# Substitutions in an antibody Fv against the propanediol utilization transcriptional activator

The target is the propanediol utilization transcriptional activator from Enterobacteriaceae.

Target sequence: MISASTLNSELINKIAQDFAQATSLAVVVVNIHGDEISELFNFTPFCQLMRQHPEHSGRCRMSDRCGGLEASKKDQLCIYRCHAGLTDFSIPLVIAGHLVGFVLCGQVRLSNDVELVDILNVDDRWRTIRRWSRRFAMCRRWTIRGLSLRRIC

Starting Fv, numbered sequentially along each chain: VH: EVQLVQSGAEVKKPGSSVKVSCKASGGFSNSNLLSWVRQAPGQGLEWMGGIFISNGETNYAQKFQGRVTITADESTSTAYMELSSLRSEDTAVYYCARINMAGEYDDRNPASWGQGTLVTVSS VL: NFMLTQPHSVSESPGKTVTISCTRSSGSIGSFYIYWYQQRPGSAPTTVIYRNDKRFSGVPDRFSGSIDSSSNSASLTISGLKTEDEADYYCQSFDIDPPSMVFGGGTKLTVL

Here is the predicted structure of the unmutated complex.
């Protein structure tokens, strides 16, 4: 018999992969605690290098957790800004009637002036460092008009 | 544990190209940065470039821009580095190195190295 | 772009403690994690320290890593020095524009 954790991992990776393919955005699935439970799909070098920054790495995880919790409170998709100023969205992942976690999607620069949930105070002190500011500017621009919730069920 | 196994030593003439392979026995994780690093005789480690497995983006050191091409084939878990217009100064051991970019999300196998591939360019 | 500067060589007697420095030329040493690699003669590099101060599996407790913001440097410290510690040691960090690995020049450790 396949263990519940093994089966969930294969299914969760498939969900993440399908979302990434459909949206062409960065995707990861996290559990209700914000721990990653899928592989990373389409992750940008900016966000991967943030994970190599001692001060910001923990804030990436906290932003993901808070984004998921906010979507859970709203019982719907939540569009939020991570601590580094990129735009992500969070979709509750419900399997067999149980909240498993959240599909986190995005890592894009917002091109239009739309009010978003700031999950944590945006910490843009990294912008004072020229090389980080240039790399941030290379992240994909995105306009919130056609954002659609992809239902998983 | 992930092991990186590289292709064998090569002897090349000036002006030709070399393509070195690096196979990950456990496969690549999407959180991996796969880099190529060379070491000329008696010299230090020199980063040539790398590929982010998650999105396929490549980046090259300015010194090698235009001469180096890095690719990865996820179906075979193999990365490649091709260096063209070889010169005698390109005689070196070429290493692939895998860095797990997950940081505190995943501490398993944070960095590993291939055994190296000697490329000798003789005039 | 920044450089990581290491002393070209260090030497010390068995049983003693040696510290190998890795100084960042511009920007903060704390901007990216520091990795340390050991390379014995004729061999590929192997990982000793990752993410500033964490020992890789199988690395003895006498190896430790640290960061010093005031000198803008990282250090690899080897206590209880043994003759098998004789090797070249490299520090490594990252840069983001372009995304890259940055290596120190390497330090030859001689155990006398």
């Amino acid at each position: 018999m396949i263990s519940a954790s093994t089966l969930n991992s294969e299914l969760i990776n498939k969900i993440a992969q399908d979302f990434a393919q459909a949206t062409s955005l960065a995707v990861v699935v996290v559990n209700i605690h914000g721990d990653e439970i899928s592989e990373l799909f389409n992750f940008t070098p900016f966000c991967q290098l943030m994970r190599q920054h001692p001060e910001h790495s923990g804030r990436c995880r906290m932003s993901d957790r808070c984004g998921g919790l906010e979507a859970s409170k709203k019982d719907q998709l939540c569009i939020y800004r991570c601590h580094a100023g990129l735009t992500d969205f969070s979709i509750p992942l419900v399997i067999a009637g149980h909240l498993v976690g959240f599909v986190l999607c995005g890592q894009v620069r917002l091109s239009n002036d739309v009010e978003l949930v700031d999950i944590l105070n945006v910490d843009d002190r990294w912008r004072t460092i020229r090389r980080w500011s240039r790399r941030f500017a290379m992240c994909r621009r995105w306009t919130i008009r056609g954002l659609s919730l992809r239902r998983i069920c | 544990e992930v092991q990186l196994v590289q292709s064998g030593a090569e002897v090349k003439k000036p002006g030709s190209s070399v393509k070195v392979s690096c196979k990950a026995s456990g496969g690549f994780s999407n959180s991996n940065l796969l880099s190529w690093v060379r070491q000329a005789p008696g010299q230090g480690l020199e980063w040539m470039g790398g590929i982010f497995i998650s999105n396929g983006e490549t980046n090259y050191a300015q010194k090698f821009q235009g001469r180096v091409t890095i690719t990865a084939d996820e179906s075979t878990s193999t990365a490649y580095m091709e260096l063209s217009s070889l010169r005698s100064e390109d005689t070196a051991v070429y290493y692939c190195a895998r860095i797990n970019m997950a940081g505190e999300y995943d501490d398993r196998n944070p960095a590993s190295w291939g055994q190296g591939t000697l490329v000798t360019v003789s005039s | 772009n920044f450089m990581l500067t290491q002393p070209h060589s260090v030497s010390e007697s068995p049983g003693k403690t040696v510290t190998i420095s890795c100084t960042r030329s511009s920007g903060s040493i704390g901007s990216f994690y520091i990795y340390w690699y050991q390379q014995r003669p004729g061999s590929a590099p192997t990982t000793v320290i990752y993410r500033n101060d964490k020992r890789f599996s199988g690395v003895p407790d006498r190896f430790s890593g640290s960061i010093d913001s005031s000198s803008n440097s990282a250090s690899l410290t080897i206590s209880g020095l043994k003759t098998e510690d004789e090797a070249d040691y490299y520090c490594q960090s990252f840069d983001i524009d372009p995304p890259s690995m940055v290596f120190g020049g390497g330090t030859k450790l001689t155990v006398l």

All structures and effects on binding described here are computed predictions, not measurements.

## Design 1: heavy-chain p.Ser54Thr

Heavy-chain p.Ser54Thr, in CDR-H2, is predicted to be helpful. Threonine keeps serine's hydrogen bond to the backbone of target Phe43 and adds packing against Phe43 and Pro45, plausibly through its extra methyl group. Contacts also shift elsewhere, with heavy-chain Tyr105 leaving target Arg51 and Arg61, so the benefit may not be purely local. This design becomes the template for further substitutions.

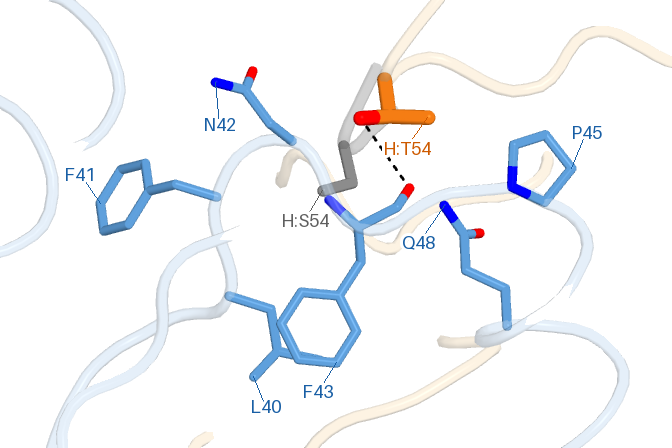
Heavy-chain p.Ser54Thr, with the old side chain gray, the new one orange, and target residues including Phe43 and Pro45 blue. Dashes in these pictures mark polar contacts in a single prediction; the text follows the consensus of the predictions, so the two can differ.

## Design 2: heavy-chain p.Phe52Leu, p.Gly103Thr and p.Glu104Asp

Together, these substitutions are predicted to be harmful, and the template stays. In CDR-H2, Leu52 retains phenylalanine's contacts with target Pro45 and Gln48 but misses Leu49. In CDR-H3, Thr103 gains a backbone hydrogen bond to target Glu36. Asp104, like the glutamate it replaces, pairs with target Arg61 while sitting near the acidic Asp35 and Glu36. Reduced packing may contribute, but no single cause is isolated.

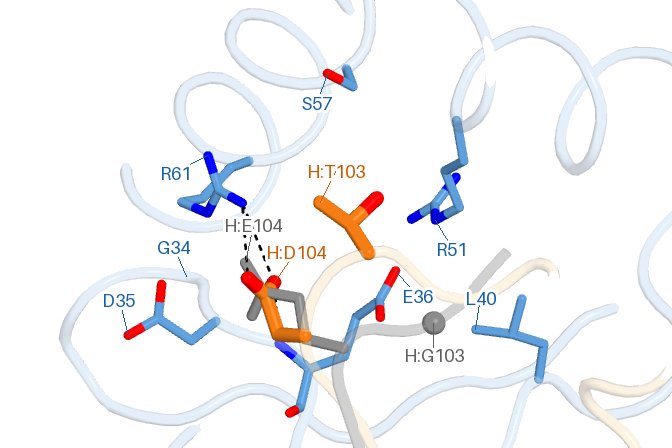
Heavy-chain p.Gly103Thr and p.Glu104Asp beside target Asp35, Glu36 and Arg61.

## Design 3: light-chain p.Ser31Tyr and p.Ile96Leu

This pair is predicted to be harmless but brings no gain, so it is not kept. In CDR-L1, Ser31 only grazes the target, whereas tyrosine rests against His53 and hydrogen-bonds to Trp132. In CDR-L3, Leu96 preserves isoleucine's contacts with target Arg131, Trp132 and Arg135 and adds Leu49. Extra contacts do not necessarily make a better design.

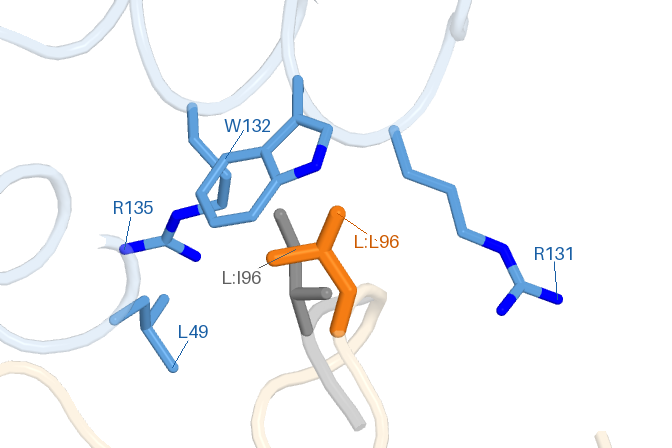
Light-chain p.Ile96Leu among target Leu49, Arg131, Trp132 and Arg135.

## Design 4: heavy-chain p.Ser31Arg and p.Tyr105Val, light-chain p.Phe94Trp

The combination is predicted to be very harmful and is discarded. In the template, CDR-H3 Tyr105 hydrogen-bonds to target Asn13 and lies across Ile37, Ser38 and Glu39. The smaller valine contacts only Arg61.

The other substitutions add interactions. Arg31 in CDR-H1 forms salt bridges with target Glu36 and Glu39, and Trp94 in CDR-L3 reaches target Leu49 and hydrogen-bonds to Gln52. Losing tyrosine's broad footprint may outweigh these gains, although either bulky newcomer could also be responsible.

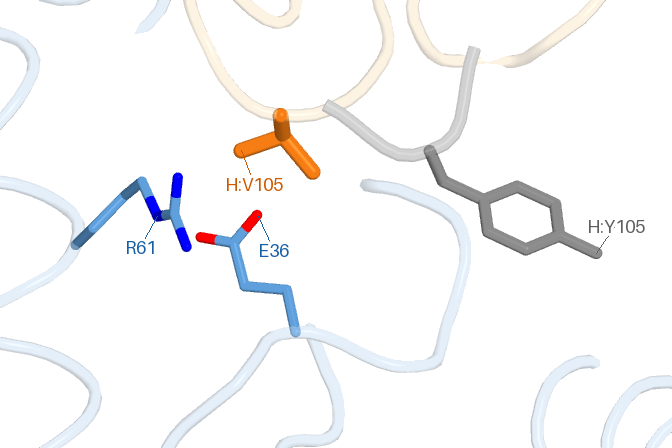
Heavy-chain p.Tyr105Val near target Glu36 and Arg61, with the old binder laid onto the new pose.

## Design 5: heavy-chain p.Met101Phe and p.Gly103Phe, light-chain p.Phe32Gly

These changes are predicted to be strongly harmful, leaving the template unchanged. In CDR-H3, replacing flexible Met101 with a rigid ring loses contact with target Leu49 and a backbone hydrogen bond to Gln52, though Phe103 gains packing against target Arg51 and Ser57. In CDR-L1, glycine removes the ring that lies against target Gln52 and Trp132. Both chains thus lose contacts around Gln52, a plausible source of the damage.

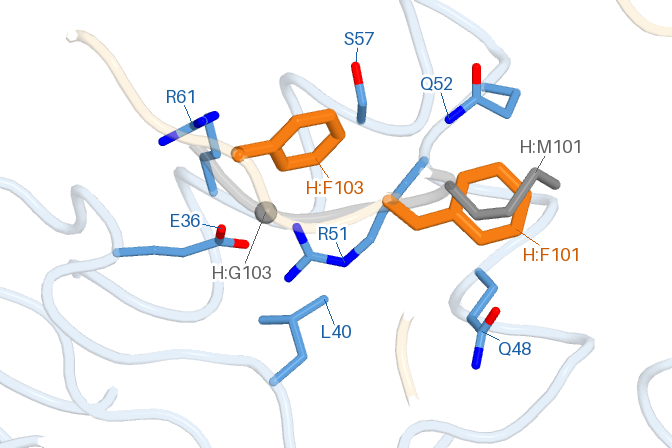
Heavy-chain p.Met101Phe and p.Gly103Phe with target Gln48, Arg51, Gln52 and Ser57.

## Design 6: heavy-chain p.Phe52Tyr and p.Tyr105Lys, light-chain p.Tyr33Gln

A very harmful effect is predicted for this trio, which is dropped. The variant cannot be placed reliably on the target, so its contacts are unknown. In the template, all three positions supply aromatic packing: heavy-chain Phe52 against target Pro45, Gln48 and Leu49, heavy-chain Tyr105 along target Ile37 to Glu39, and light-chain Tyr33 against target Gln52 and Pro54. Disturbing these patches together may be too much.

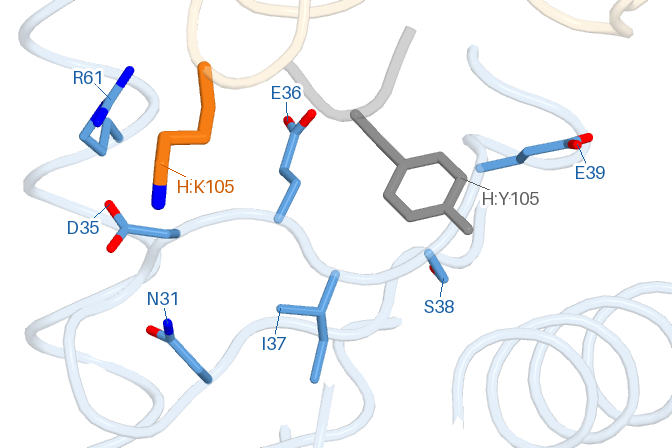
Heavy-chain p.Tyr105Lys near target Ile37, Ser38 and Glu39, with the variant laid onto the template's pose.

## Design 7: heavy-chain p.Glu57Lys

On its own, heavy-chain p.Glu57Lys is predicted to be very harmful and is rejected. This CDR-H2 glutamate touches target Pro45 and forms a salt bridge with Arg135. Lysine keeps the proline contact but loses the bridge and brings a positive charge toward the arginine. Charge complementarity therefore appears to matter greatly here.

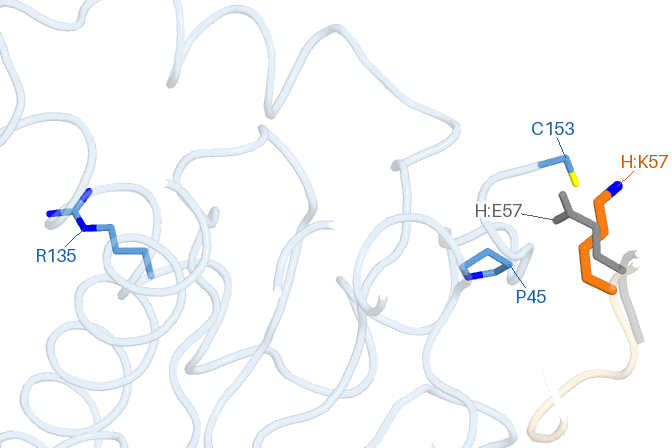
Heavy-chain p.Glu57Lys beside target Pro45 and Arg135.

## Design 8: heavy-chain p.Phe52Ile

Heavy-chain p.Phe52Ile is predicted to be harmful, so phenylalanine stays. Its ring spans target Pro45, Gln48 and Leu49, while isoleucine reaches only Pro45. Leucine also shrinks this footprint in design 2, suggesting that branched aliphatic side chains cover this helix less well than a flat ring.

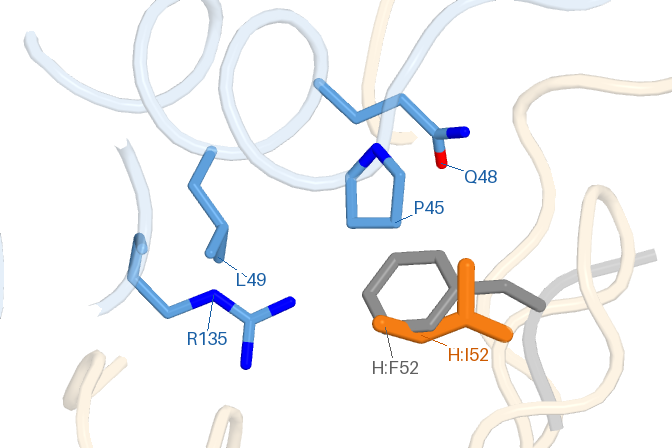
Heavy-chain p.Phe52Ile facing target Pro45, Gln48 and Leu49.

## Design 9: heavy-chain p.Thr54Asn

The prediction for heavy-chain p.Thr54Asn is a harmful one, and the template keeps threonine. Asparagine preserves the hydrogen bond to the backbone of target Phe43 and adds one to Gln48, but gives up packing against Phe43 and Pro45. A compact hydroxyl side chain seems to fit this spot better than an amide.

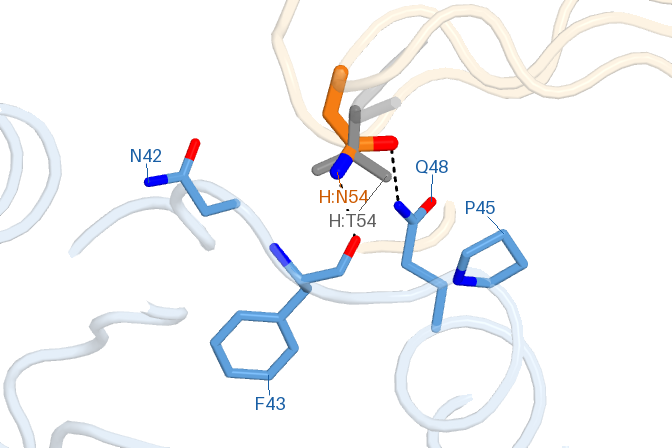
Heavy-chain p.Thr54Asn with target Phe43, Pro45 and Gln48.

## Design 10: heavy-chain p.Asn30Tyr

In CDR-H1, p.Asn30Tyr is predicted to be harmful and is set aside. Local contacts do not explain this, since both residues touch target Phe41 and hydrogen-bond to Gln48 through their backbone. The cost may be indirect: heavy-chain Met101 loses its hydrogen bond to target Gln52, and heavy-chain Ala102 no longer rests against target Gln48 and Arg51.

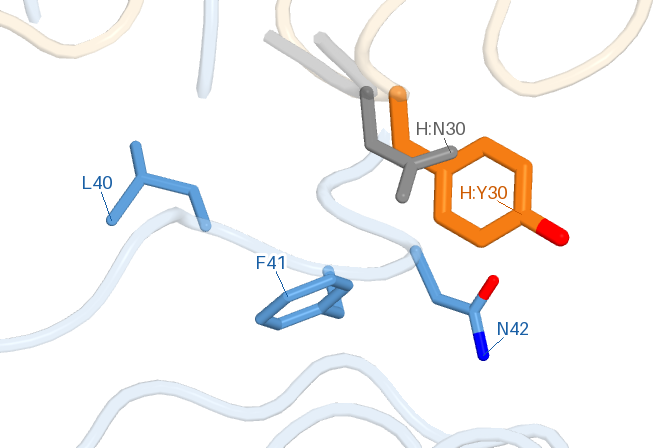
Heavy-chain p.Asn30Tyr beside target Leu40, Phe41 and Asn42.

## Design 11: heavy-chain p.Asn55Ile and p.Glu104Ser

These two substitutions are predicted to be helpful, and both enter the template. In CDR-H3, Glu104 forms a salt bridge with target Arg61 but lies close to Asp35 and Glu36. Neutral serine gives up the bridge and adds a hydrogen bond to the Glu36 backbone, probably relieving repulsion as well. In CDR-H2, Ile55 adds target Asn42 to the existing Pro45 contact, while neighboring Thr54 loses its bond to target Phe43. Either substitution could carry the gain.

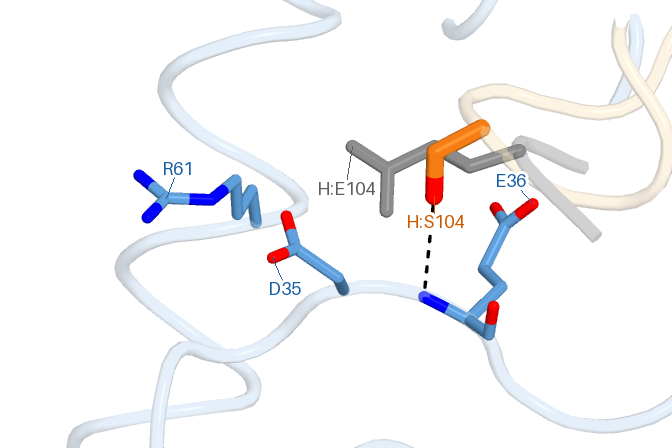
Heavy-chain p.Glu104Ser near target Asp35, Glu36 and Arg61.

## Design 12: heavy-chain p.Glu57Asn, light-chain p.Phe32Glu

Against the new template, this pair is predicted to be severely harmful and is not adopted. No trustworthy arrangement of the complex emerges, so only the old contacts offer clues. Asparagine cannot reproduce the salt bridge from heavy-chain Glu57 to target Arg135. Glutamate puts a charge where light-chain Phe32 nestles against target Leu49, Gln52 and Trp132, a largely nonpolar setting. Both changes could be costly.

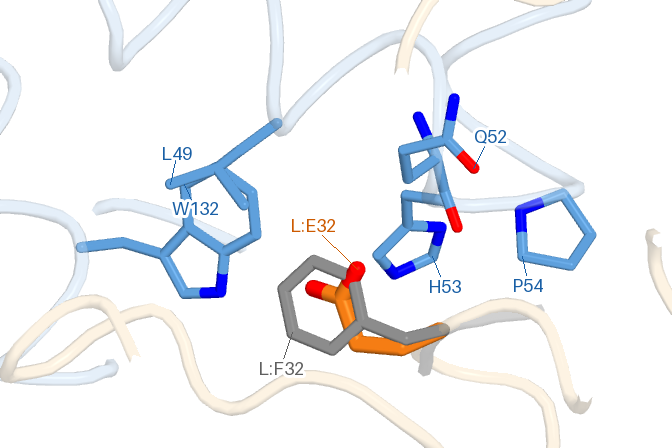
Light-chain p.Phe32Glu near target Leu49, Gln52 and Trp132, with the variant laid onto the template's pose.

## Design 13: heavy-chain p.Asn100Leu and p.Ser104Tyr

The template stays, because these CDR-H3 substitutions are predicted to be harmful. Leu100 gains a backbone hydrogen bond to target Gln52, and Tyr104 lies against target Glu36 and Arg61 while bonding to Ser57. However, the hydrogen bonds from heavy-chain Ser104 and Gly103 to target Glu36 disappear, as do those from heavy-chain Asn30 to target Glu39. The large ring may prevent a close approach to this acidic loop.

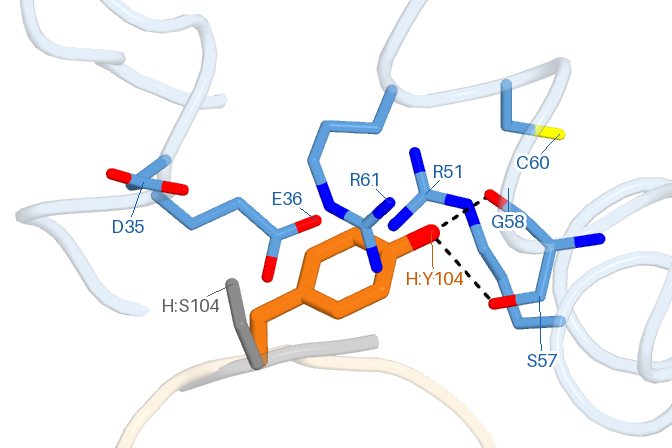
Heavy-chain p.Ser104Tyr among target Glu36, Ser57 and Arg61.

## Design 14: heavy-chain p.Ile55Asn, light-chain p.Asp97Pro and p.Pro99Phe

This set is predicted to be harmful and is not carried forward. In CDR-L3, Asp97 forms a salt bridge with target Arg134 and a backbone hydrogen bond to Arg131. Proline, which has neither a charge nor a backbone NH, makes neither. Phe99 keeps contact with target Leu49 but loses Arg135, and heavy-chain Asn55 loses target Asn42. Poorer engagement of the arginine-rich helix is a likely explanation.

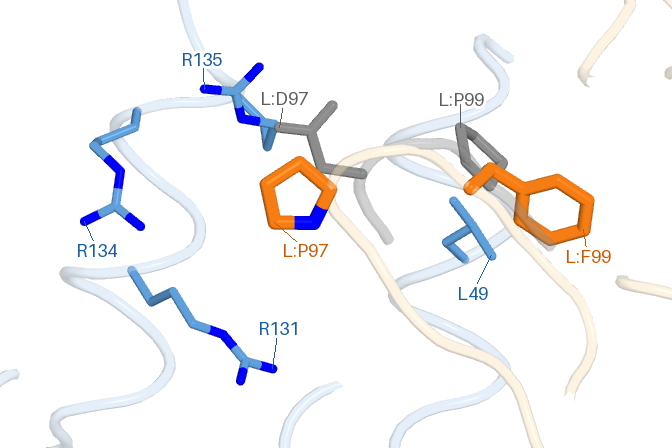
Light-chain p.Asp97Pro and p.Pro99Phe with target Leu49, Arg131, Arg134 and Arg135.

## Design 15: heavy-chain p.Thr54Ser and p.Ile55Asn, light-chain p.Ser31Asp

Taken together, these substitutions are predicted to be helpful, and the design becomes the template. Both heavy-chain changes restore starting residues. Thr54 has no stable target contact in the outgoing template, whereas Ser54 hydrogen-bonds to the backbones of target Leu40, Asn42 and Phe43. Beside it, Asn55 rests against target Asn42 and Phe43. Light-chain Asp31 loses a backbone bond to target His53 and only skims the surface, so its contacts reveal no benefit.

The closer fit of CDR-H2 may explain the gain, though no substitution is isolated. Set beside design 1, this suggests that the choice between serine and threonine depends on the surrounding residues.

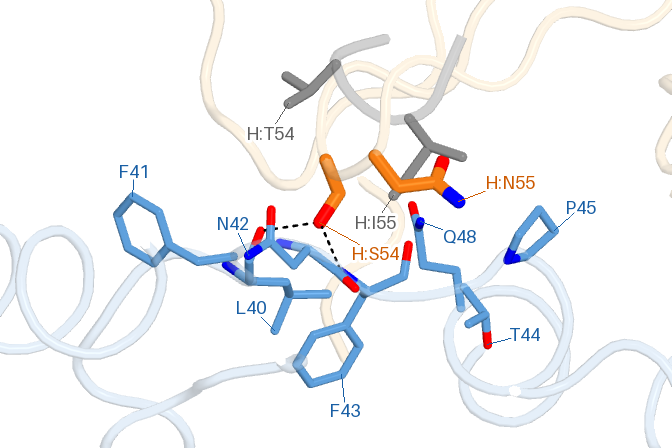
Heavy-chain p.Thr54Ser and p.Ile55Asn alongside target Leu40, Asn42, Phe43 and Pro45.

## Design 16: heavy-chain p.Ser104His, light-chain p.Phe32Trp

Enlarging both side chains is predicted to be very harmful, and the template stands. Heavy-chain His104 loses serine's hydrogen bonds to target Glu36, and CDR-H1 loses contacts with target Glu39, echoing design 13. Light-chain Trp32 keeps phenylalanine's contacts and adds target His53. The losses point toward histidine, but a cost from tryptophan cannot be excluded.

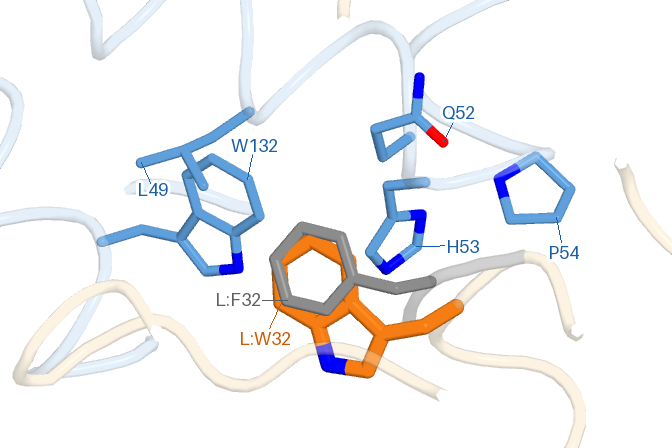
Light-chain p.Phe32Trp among target Leu49, Gln52, His53 and Trp132.

## The resulting Fv

Design 15 is the best overall, with predicted binding far better than that of the starting Fv. It differs from the start only by heavy-chain p.Glu104Ser and light-chain p.Ser31Asp, neither of which is tested alone.

Final sequence: VH: EVQLVQSGAEVKKPGSSVKVSCKASGGFSNSNLLSWVRQAPGQGLEWMGGIFISNGETNYAQKFQGRVTITADESTSTAYMELSSLRSEDTAVYYCARINMAGSYDDRNPASWGQGTLVTVSS VL: NFMLTQPHSVSESPGKTVTISCTRSSGSIGDFYIYWYQQRPGSAPTTVIYRNDKRFSGVPDRFSGSIDSSSNSASLTISGLKTEDEADYYCQSFDIDPPSMVFGGGTKLTVL

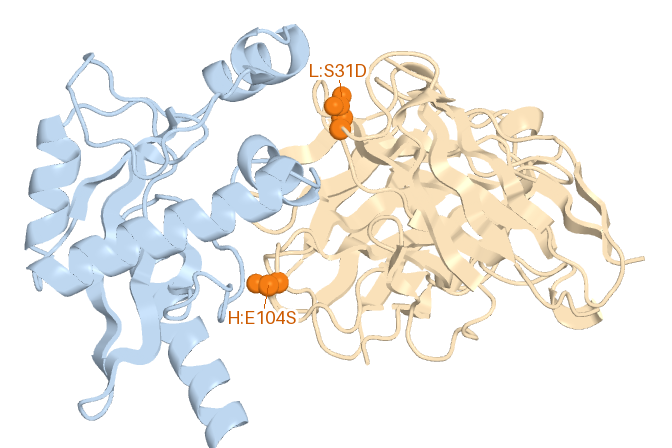
The final complex, with the target pale blue, the binder pale orange, and side chains that differ from the start as orange spheres.

## What this target wants from a binder

The predictions favor aromatic and nonpolar side chains along the target helix from Pro45 to Gln52. Heavy-chain Phe52 and Met101 and light-chain Phe32, Tyr33 and Phe94 provide this cover, while light-chain Ile96 and Pro99 extend it toward target Arg135.

They also favor acidic partners for the target's arginines: heavy-chain Glu57 for Arg135, light-chain Asp95 for Arg131 and light-chain Asp97 for Arg134. Only the first pairing is probed by a lone substitution.

Along the target loop from Asp35 to Phe43, the preference appears to be for small, neutral hydrogen-bonding residues at heavy-chain positions 54 and 104, together with the broad ring of heavy-chain Tyr105.

The predictions argue most directly against reversing the charge at heavy-chain 57, replacing the ring at 52 with isoleucine, and placing asparagine at 54 or tyrosine at 30. Combined substitutions also caution against acidic or bulky residues at heavy-chain 104, and against removing the rings of heavy-chain Tyr105 or light-chain Phe32.